The target is the recombination, repair and ssDNA binding protein UvsY, or a domain of it: MSRAITVKVATPKVIKALETKLATIKTDYANQEKNEAKYQKDFEKYRKALADYAIANIKKATNIRTNHRSWNNSLNIDFDVDTSGADFPAEPQREFEQLHAHTYKEIVEDITNALTILKMTDEETVNASTMKQIARYL

The starting binder is a nanobody, numbered sequentially like the target: QVQLQESGGGLVQAGGSLRLSCVASGRTISTMAMVWFRQAPGKERKFVAAILGSMTHYAESVKGRFTISRDNAKNTVHLQMNSLKPEDTAVYYCHSSDTKTDESYWGKGTQVTVSS

Modelled complex:
Amino acid sequence: MSRAITVKVATPKVIKALETKLATIKTDYANQEKNEAKYQKDFEKYRKALADYAIANIKKATNIRTNHRSWNNSLNIDFDVDTSGADFPAEPQREFEQLHAHTYKEIVEDITNALTILKMTDEETVNASTMKQIARYL
Amino acid sequence: QVQLQESGGGLVQAGGSLRLSCVASGRTISTMAMVWFRQAPGKERKFVAAILGSMTHYAESVKGRFTISRDNAKNTVHLQMNSLKPEDTAVYYCHSSDTKTDESYWGKGTQVTVSS
């Protein structure tokens, strides 16, 4: 939407925003194993839906390629089916951020340090140069 | 306990430069917030600049003229003051704060006088 140019933001507002971001990041990091497990479960369901879709459309398949491996009793079949229809399964997406522990620790440290410094100032507003240092967390 | 000793103050003409130093003893400052305040005669103590980790912050009145820095090897914080104005005349105090214990420490101050 906007690029803040020379705009001074009230110090309490910046502190509140950073505190909110810090709490959100900590919550998301703590939950990321649970969120990843949910995504993997949804993706397994999607994979089954893809197989069902392929079976339902196999009579219209094109570019059929086969490899029968008699030495281990296996058959591999590759083929193409049309996926333009509204009944094609939707691929699940990760709707959460995933952070490495090192990156998480850096973000928490940066926000915590910014909060410490901003709580020591007697300036009513936070200037653009300081905002540039913290903008990526807001 | 932490002891802070400021140095580098003095008399300088307007437009000149000074470099203040604050040497800490008793504890490593690399994990502490290090802050410069100043107090003009008859005025309240005012924030000047702070450094913690890679984060720095400056009062609007000194932005672009003053630079705070830290030398962890010497356990020292510096304030480079350029383009000095008579309004910068004050006693400058070094302050350190431990973010975990809320303990804070003050130096005795160093006088900076900027003549017109």

All structures and binding effects described here are predicted by computer, not measured in a laboratory.

## Design 1: A50->I

In the binder's CDR2 loop, A50 rests against target I117. Is the A50->I variant predicted to hold the target as well as the starting design?

Result: No, it holds on less well in the prediction. No reliable binding pose emerges, so its contacts are unknown. Isoleucine may be too bulky for the space beside I117. The starting sequence remains the working design.

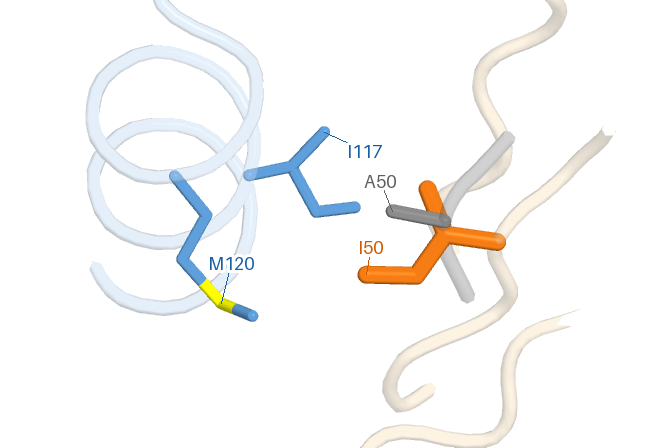
A50->I beside target I117 and M120, with the old side chain in gray, the new one in orange and target residues in blue. In every panel, a dashed line is a polar contact in that particular model; the discussion ignores those that don't recur across predictions.

## Design 2: Y58->N

Binder Y58, in CDR2, makes a backbone hydrogen bond to target N127. With Y58->N, would the binder be expected to hold on more firmly?

Result: No, about as firmly as before in the model. N58 keeps the backbone bond, which suggests the ring is dispensable. Elsewhere, binder E60 gains a backbone hydrogen bond to target E123, and binder T99 leaves target T116. The substitution is not kept.

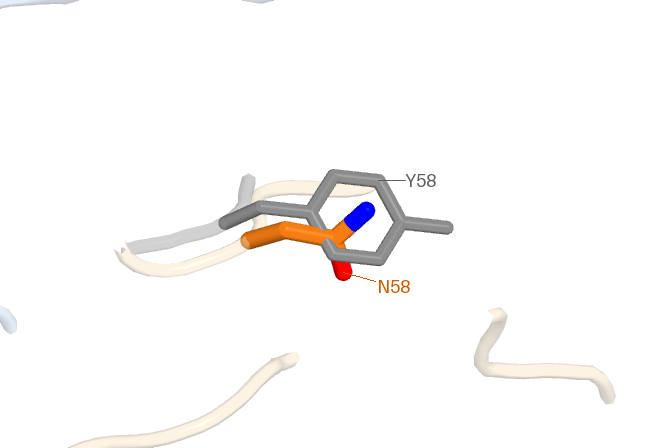
Y58->N, with no target residue near enough to draw.

## Design 3: A33->F

Binder A33, in CDR1, sits against target M120. Is A33->F predicted to be affinity-enhancing, affinity-reducing or neutral?

Result: Affinity-reducing, by prediction. The complex cannot be modelled with confidence. Although phenylalanine often pairs well with methionine, its ring may not fit where only a methyl group sat. A33 stays.

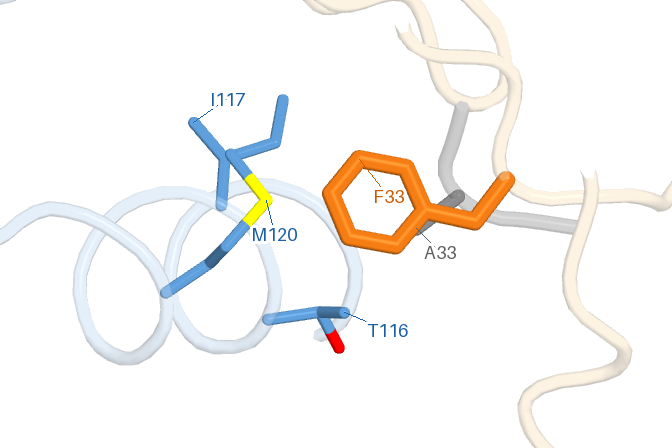
A33->F with target T116, I117 and M120.

## Design 4: T56->H

In CDR2, binder T56 hydrogen-bonds through its backbone to target Q133. Does the T56->H variant lose or gain predicted affinity?

Result: Neither, as computed. H56 preserves the backbone bond and adds packing and another hydrogen bond with Q133. These bring no clear benefit, perhaps because they compete with water, and T56 is retained.

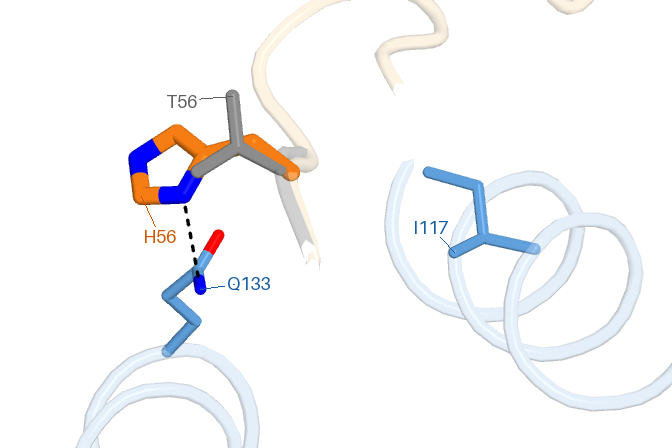
T56->H with target I117 and Q133.

## Design 5: M55->F

Binder M55, in CDR2, lies against target A114, I117, Q133 and I134, a largely hydrophobic patch on the helices. How does M55->F affect the modelled bound state?

Result: The bound state is predicted to be stabilised. F55 keeps those partners and also reaches target L118 and T130. A broad, rigid ring probably fills the patch better than flexible methionine. Meanwhile, binder E60 gains a backbone hydrogen bond to target E123, and binder A33 eases away from target M120. M55->F enters the working design.

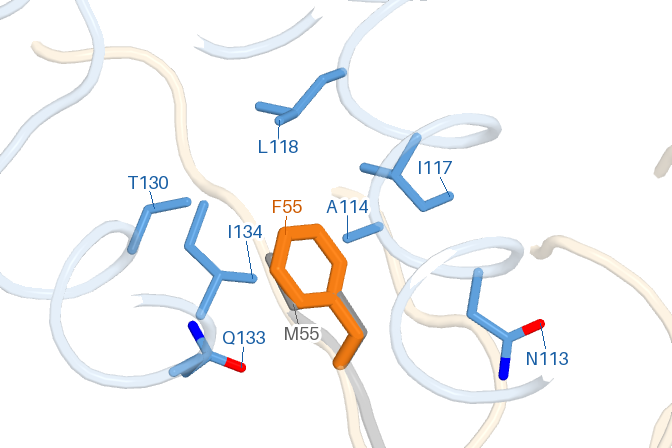
M55->F among target A114, I117, L118, T130, Q133 and I134.

## Design 6: A33->I

In the working design, binder A33 only grazes target T116, I117 and M120. How does A33->I change predicted binding?

Result: It severely erodes predicted binding, and no dependable pose is found. Both isoleucine and phenylalanine fare poorly here, so alanine's light contact probably does not signal room to grow. The substitution is dropped.

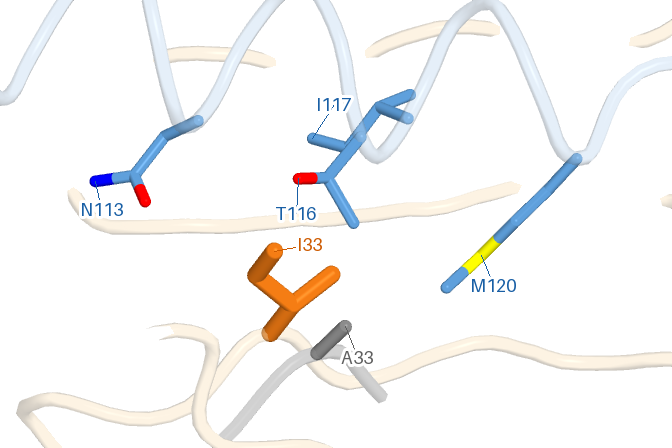
A33->I with target N113, T116, I117 and M120.

## Design 7: L52->A

Binder L52, in CDR2, presses against target N113, T116 and I117. Is the L52->A variant expected to hold the target as well as the working design?

Result: Yes, and even better in the prediction. A52 still meets N113 and I117 but gives up T116. Binder V35 and F37 now reach target M120, and binder F47 reaches I117. In exchange, binder H57 loses its packing with target L118 and T121, and binder K63 leaves target N127.

Removing leucine's bulk may let the target helix settle closer to the nanobody's hydrophobic face. The working design now carries M55->F/L52->A.

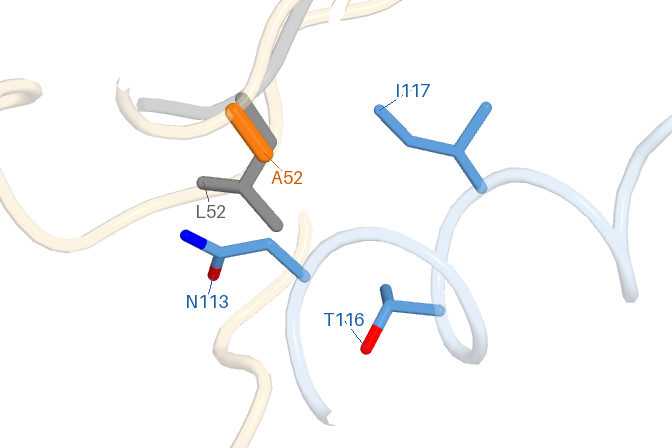
L52->A with target N113, T116 and I117.

## Design 8: H57->Y

Binder H57, in CDR2, touches target I117 and T130 and hydrogen-bonds to T130. Would H57->Y give a firmer predicted hold?

Result: No, a less firm one in the model. Y57 spreads across target I117, L118, T121, E123 and T130, and binder K63 gains a hydrogen bond to target S129. However, the hydrogen bond to T130 disappears. Wider contact apparently cannot replace histidine's particular fit, so H57 stays.

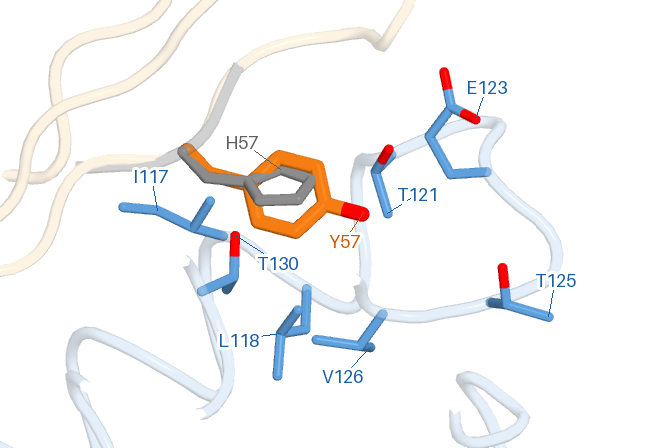
H57->Y with target I117, L118, T121, E123 and T130.

## Design 9: S97->G

Binder S97, in CDR3, just brushes target T116 and M120. Should S97->G be classed as enhancing, reducing or neutral for predicted affinity?

Result: Affinity-reducing, as computed. G97 makes no lasting contact with the target. So faint a contact hardly explains the loss, though glycine may also make the loop more flexible and costlier to order on binding. S97 is retained.

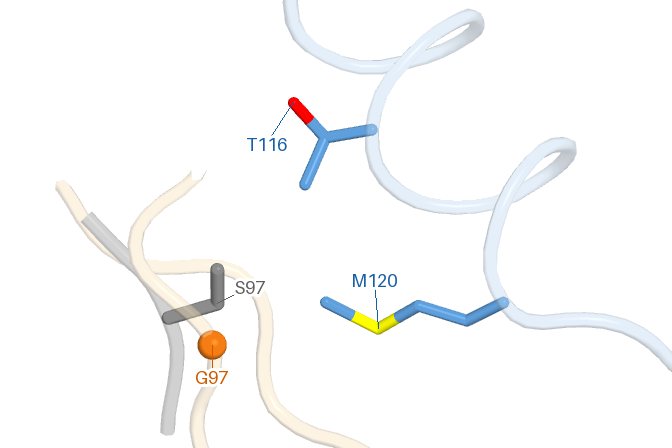
S97->G with target T116 and M120.

## Design 10: H57->Q

Binder H57 combines packing on target I117 and T130 with a hydrogen bond to T130. Does H57->Q lose or gain affinity relative to the working design?

Result: It loses a great deal of predicted affinity. Q57 still touches I117, hydrogen-bonds to T130, and adds packing and a hydrogen bond with target N127. Binder S54 gains a backbone bond to target Q133, and binder F55 reaches target D110. Yet binder F47 and F55 both lose I117, and binder F37 loses target M120.

Hydrogen bonding alone therefore seems insufficient. Taken with the tyrosine result, this suggests that histidine's compact, polar ring both bonds to T130 and keeps the neighbouring hydrophobic contacts aligned. H57 stays.

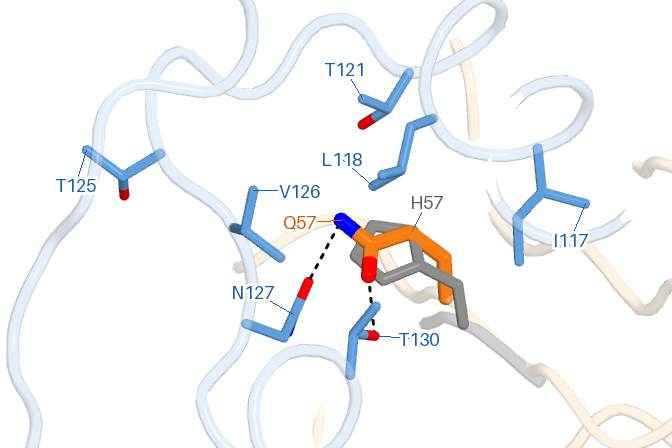
H57->Q with target I117, N127 and T130.

## Design 11: A50->P

Binder A50 still rests on target I117. What impact does A50->P have on the computed bound state?

Result: The bound state is predicted to be destabilised. P50 keeps the I117 contact, but binder F47 trades I117 and M120 for target E123. Binder H57 also packs against and hydrogen-bonds to E123, while binder E60 loses its backbone bond to that residue. Proline's ring and missing amide hydrogen may distort the local backbone, disturbing F47's hydrophobic contacts. It is not adopted.

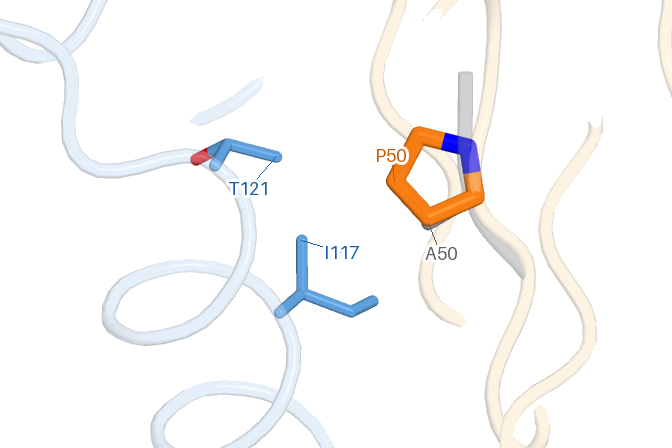
A50->P with target I117 and T121.

## Design 12: F55->N

Binder F55 covers target A114, I117, L118, T130, Q133 and I134. Briefly, what does F55->N do to modelled binding?

Result: It sharply erodes predicted binding, leaving no trustworthy pose. Small, polar asparagine is probably a poor cover for this greasy patch, consistent with the earlier advantage of phenylalanine over methionine. F55 stays.

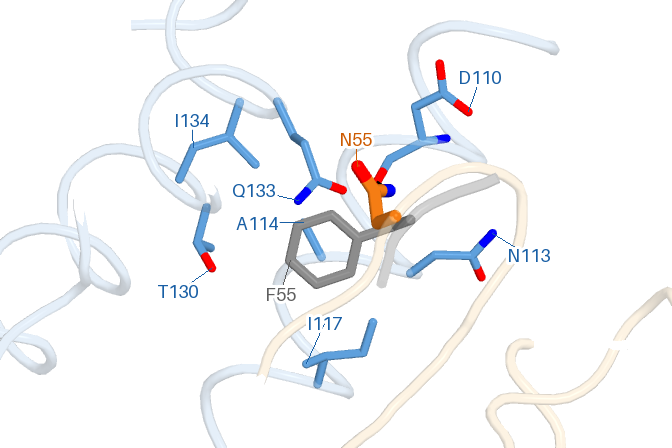
F55->N with target A114, I117, T130, Q133 and I134.

## Design 13: S54->Q

Binder S54, in CDR2, makes only glancing contact with target Q133. Is the S54->Q variant predicted to hold on as well as before?

Result: Yes, just as well in the model. Q54 also only skims Q133, so its extra length probably extends into solvent. The working design is unchanged.

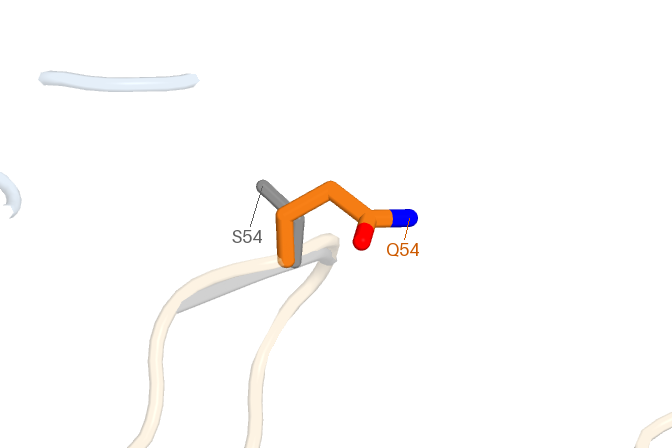
S54->Q, with no target residue close enough to show.

## Design 14: A50->F

Binder A50 offers only a methyl group to target I117. With A50->F, would the predicted hold be firmer?

Result: No, it is predicted to be far less firm, and the binder cannot be placed with confidence. Isoleucine, proline and phenylalanine all do worse than alanine here, which points to a tight space. A50 is retained.

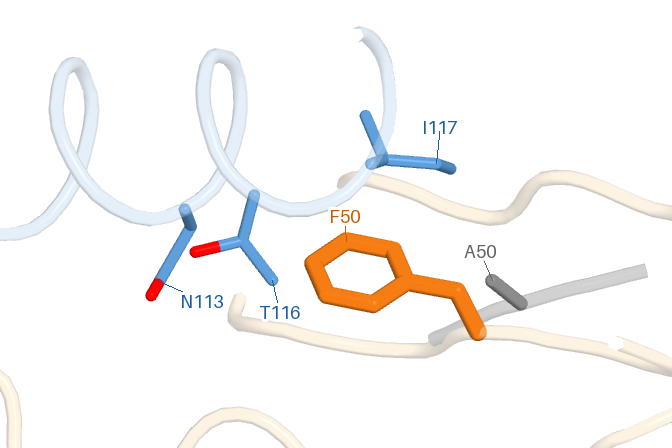
A50->F with target N113, T116 and I117.

## Design 15: T56->R

Binder T56 meets target Q133 through a backbone hydrogen bond. Is T56->R computed to be affinity-enhancing, affinity-reducing or neutral?

Result: Neutral, by prediction. R56 makes the same backbone bond, and its long, positively charged side chain finds no new partner. The substitution is not carried forward.

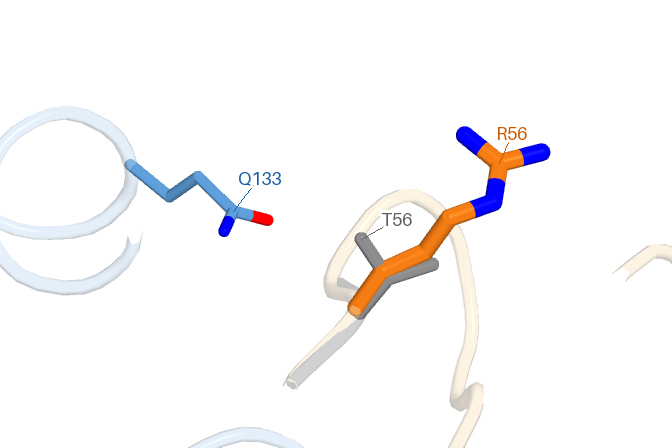
T56->R beside target Q133.

## Design 16: T56->V

Binder T56, whose backbone bonds to target Q133, carries a hydroxyl where valine has a methyl group. Does T56->V lose or gain predicted affinity?

Result: There is neither gain nor loss in the prediction. The backbone bond persists. With histidine, arginine and valine all tolerated, the main chain seems to do the work at this position. T56 stays.

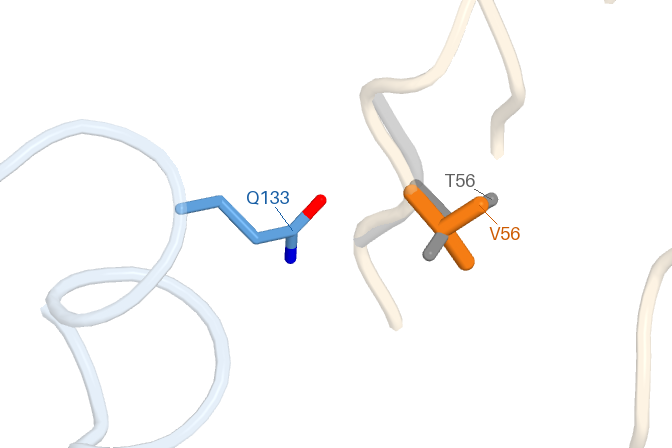
T56->V beside target Q133.

## Design 17: G53->N

Binder G53, in CDR2, lies at the fringe of target N113. How does G53->N affect the modelled bound state?

Result: Its predicted stability is essentially unaltered. N53 lightly brushes target D110 and N113, while binder A52 loses its contact with target I117. This edge of the interface seems to have room for asparagine without rewarding it, and G53 is retained.

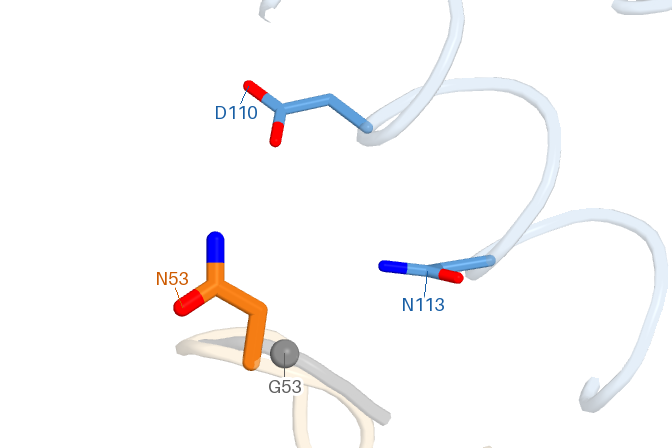
G53->N with target D110 and N113.

## Design 18: Y58->F

In the working design, binder Y58 has only faint contact with target E123 and N127. In short, how does Y58->F change predicted binding?

Result: It leaves predicted binding about as it is. F58 has the same faint contacts, and binder H57 gains a hydrogen bond to E123. Neither the hydroxyl removed here nor the ring removed earlier appears important. Y58 stays.

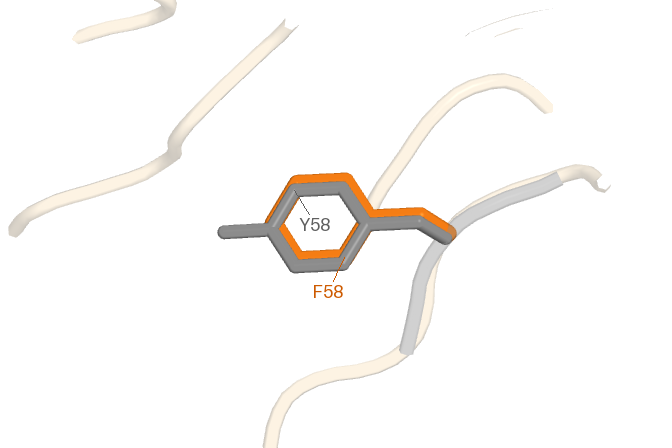
Y58->F, with no target residue within drawing range.

## The final design

The best design overall carries M55->F/L52->A. It is predicted to bind far better than the starting nanobody, although confidence in its modelled interface is only moderate.

Its sequence is: QVQLQESGGGLVQAGGSLRLSCVASGRTISTMAMVWFRQAPGKERKFVAAIAGSFTHYAESVKGRFTISRDNAKNTVHLQMNSLKPEDTAVYYCHSSDTKTDESYWGKGTQVTVSS

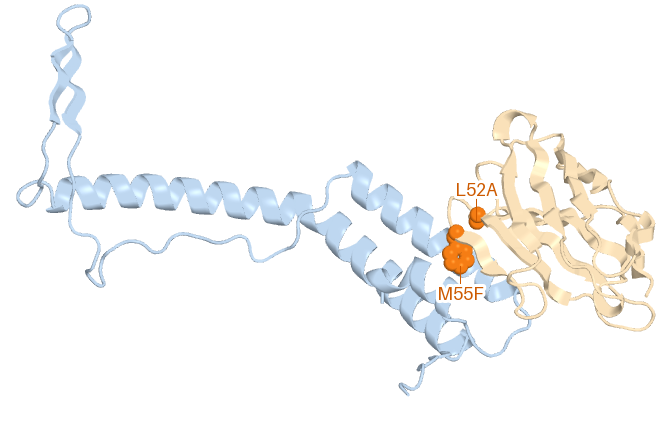
The final complex, with the target in pale blue, the binder in pale orange and the substituted side chains, A52 and F55, as orange spheres.

## What does this target want from a binder?

The predictions favor close hydrophobic packing around target I117 and M120. Binder F47, A50, A52, F55 and H57 gather around I117, while binder V35, F37, F47 and H95 meet M120. Hydrogen bonds border this core, running from the backbones of binder F47, T56 and E60 to target D122, Q133 and E123 respectively, and from binder E60 to target N127.

At binder position 55, the models prefer a large hydrophobic ring that spans the patch from target A114 to I134. At 57 they prefer histidine, which both packs and bonds to target T130. At 33, 50 and 52 they favor alanine over every larger side chain tried, probably because it lets the helix approach closely. Binder positions 53, 54, 56 and 58 tolerate the substitutions tested but gain nothing clear from them.

The predictions argue against bulk at 33 and 50, proline at 50, a small polar residue at 55, tyrosine or glutamine at 57, and glycine at 97. Above all, they favor a snug fit around target I117 and M120 over extra contacts at the rim.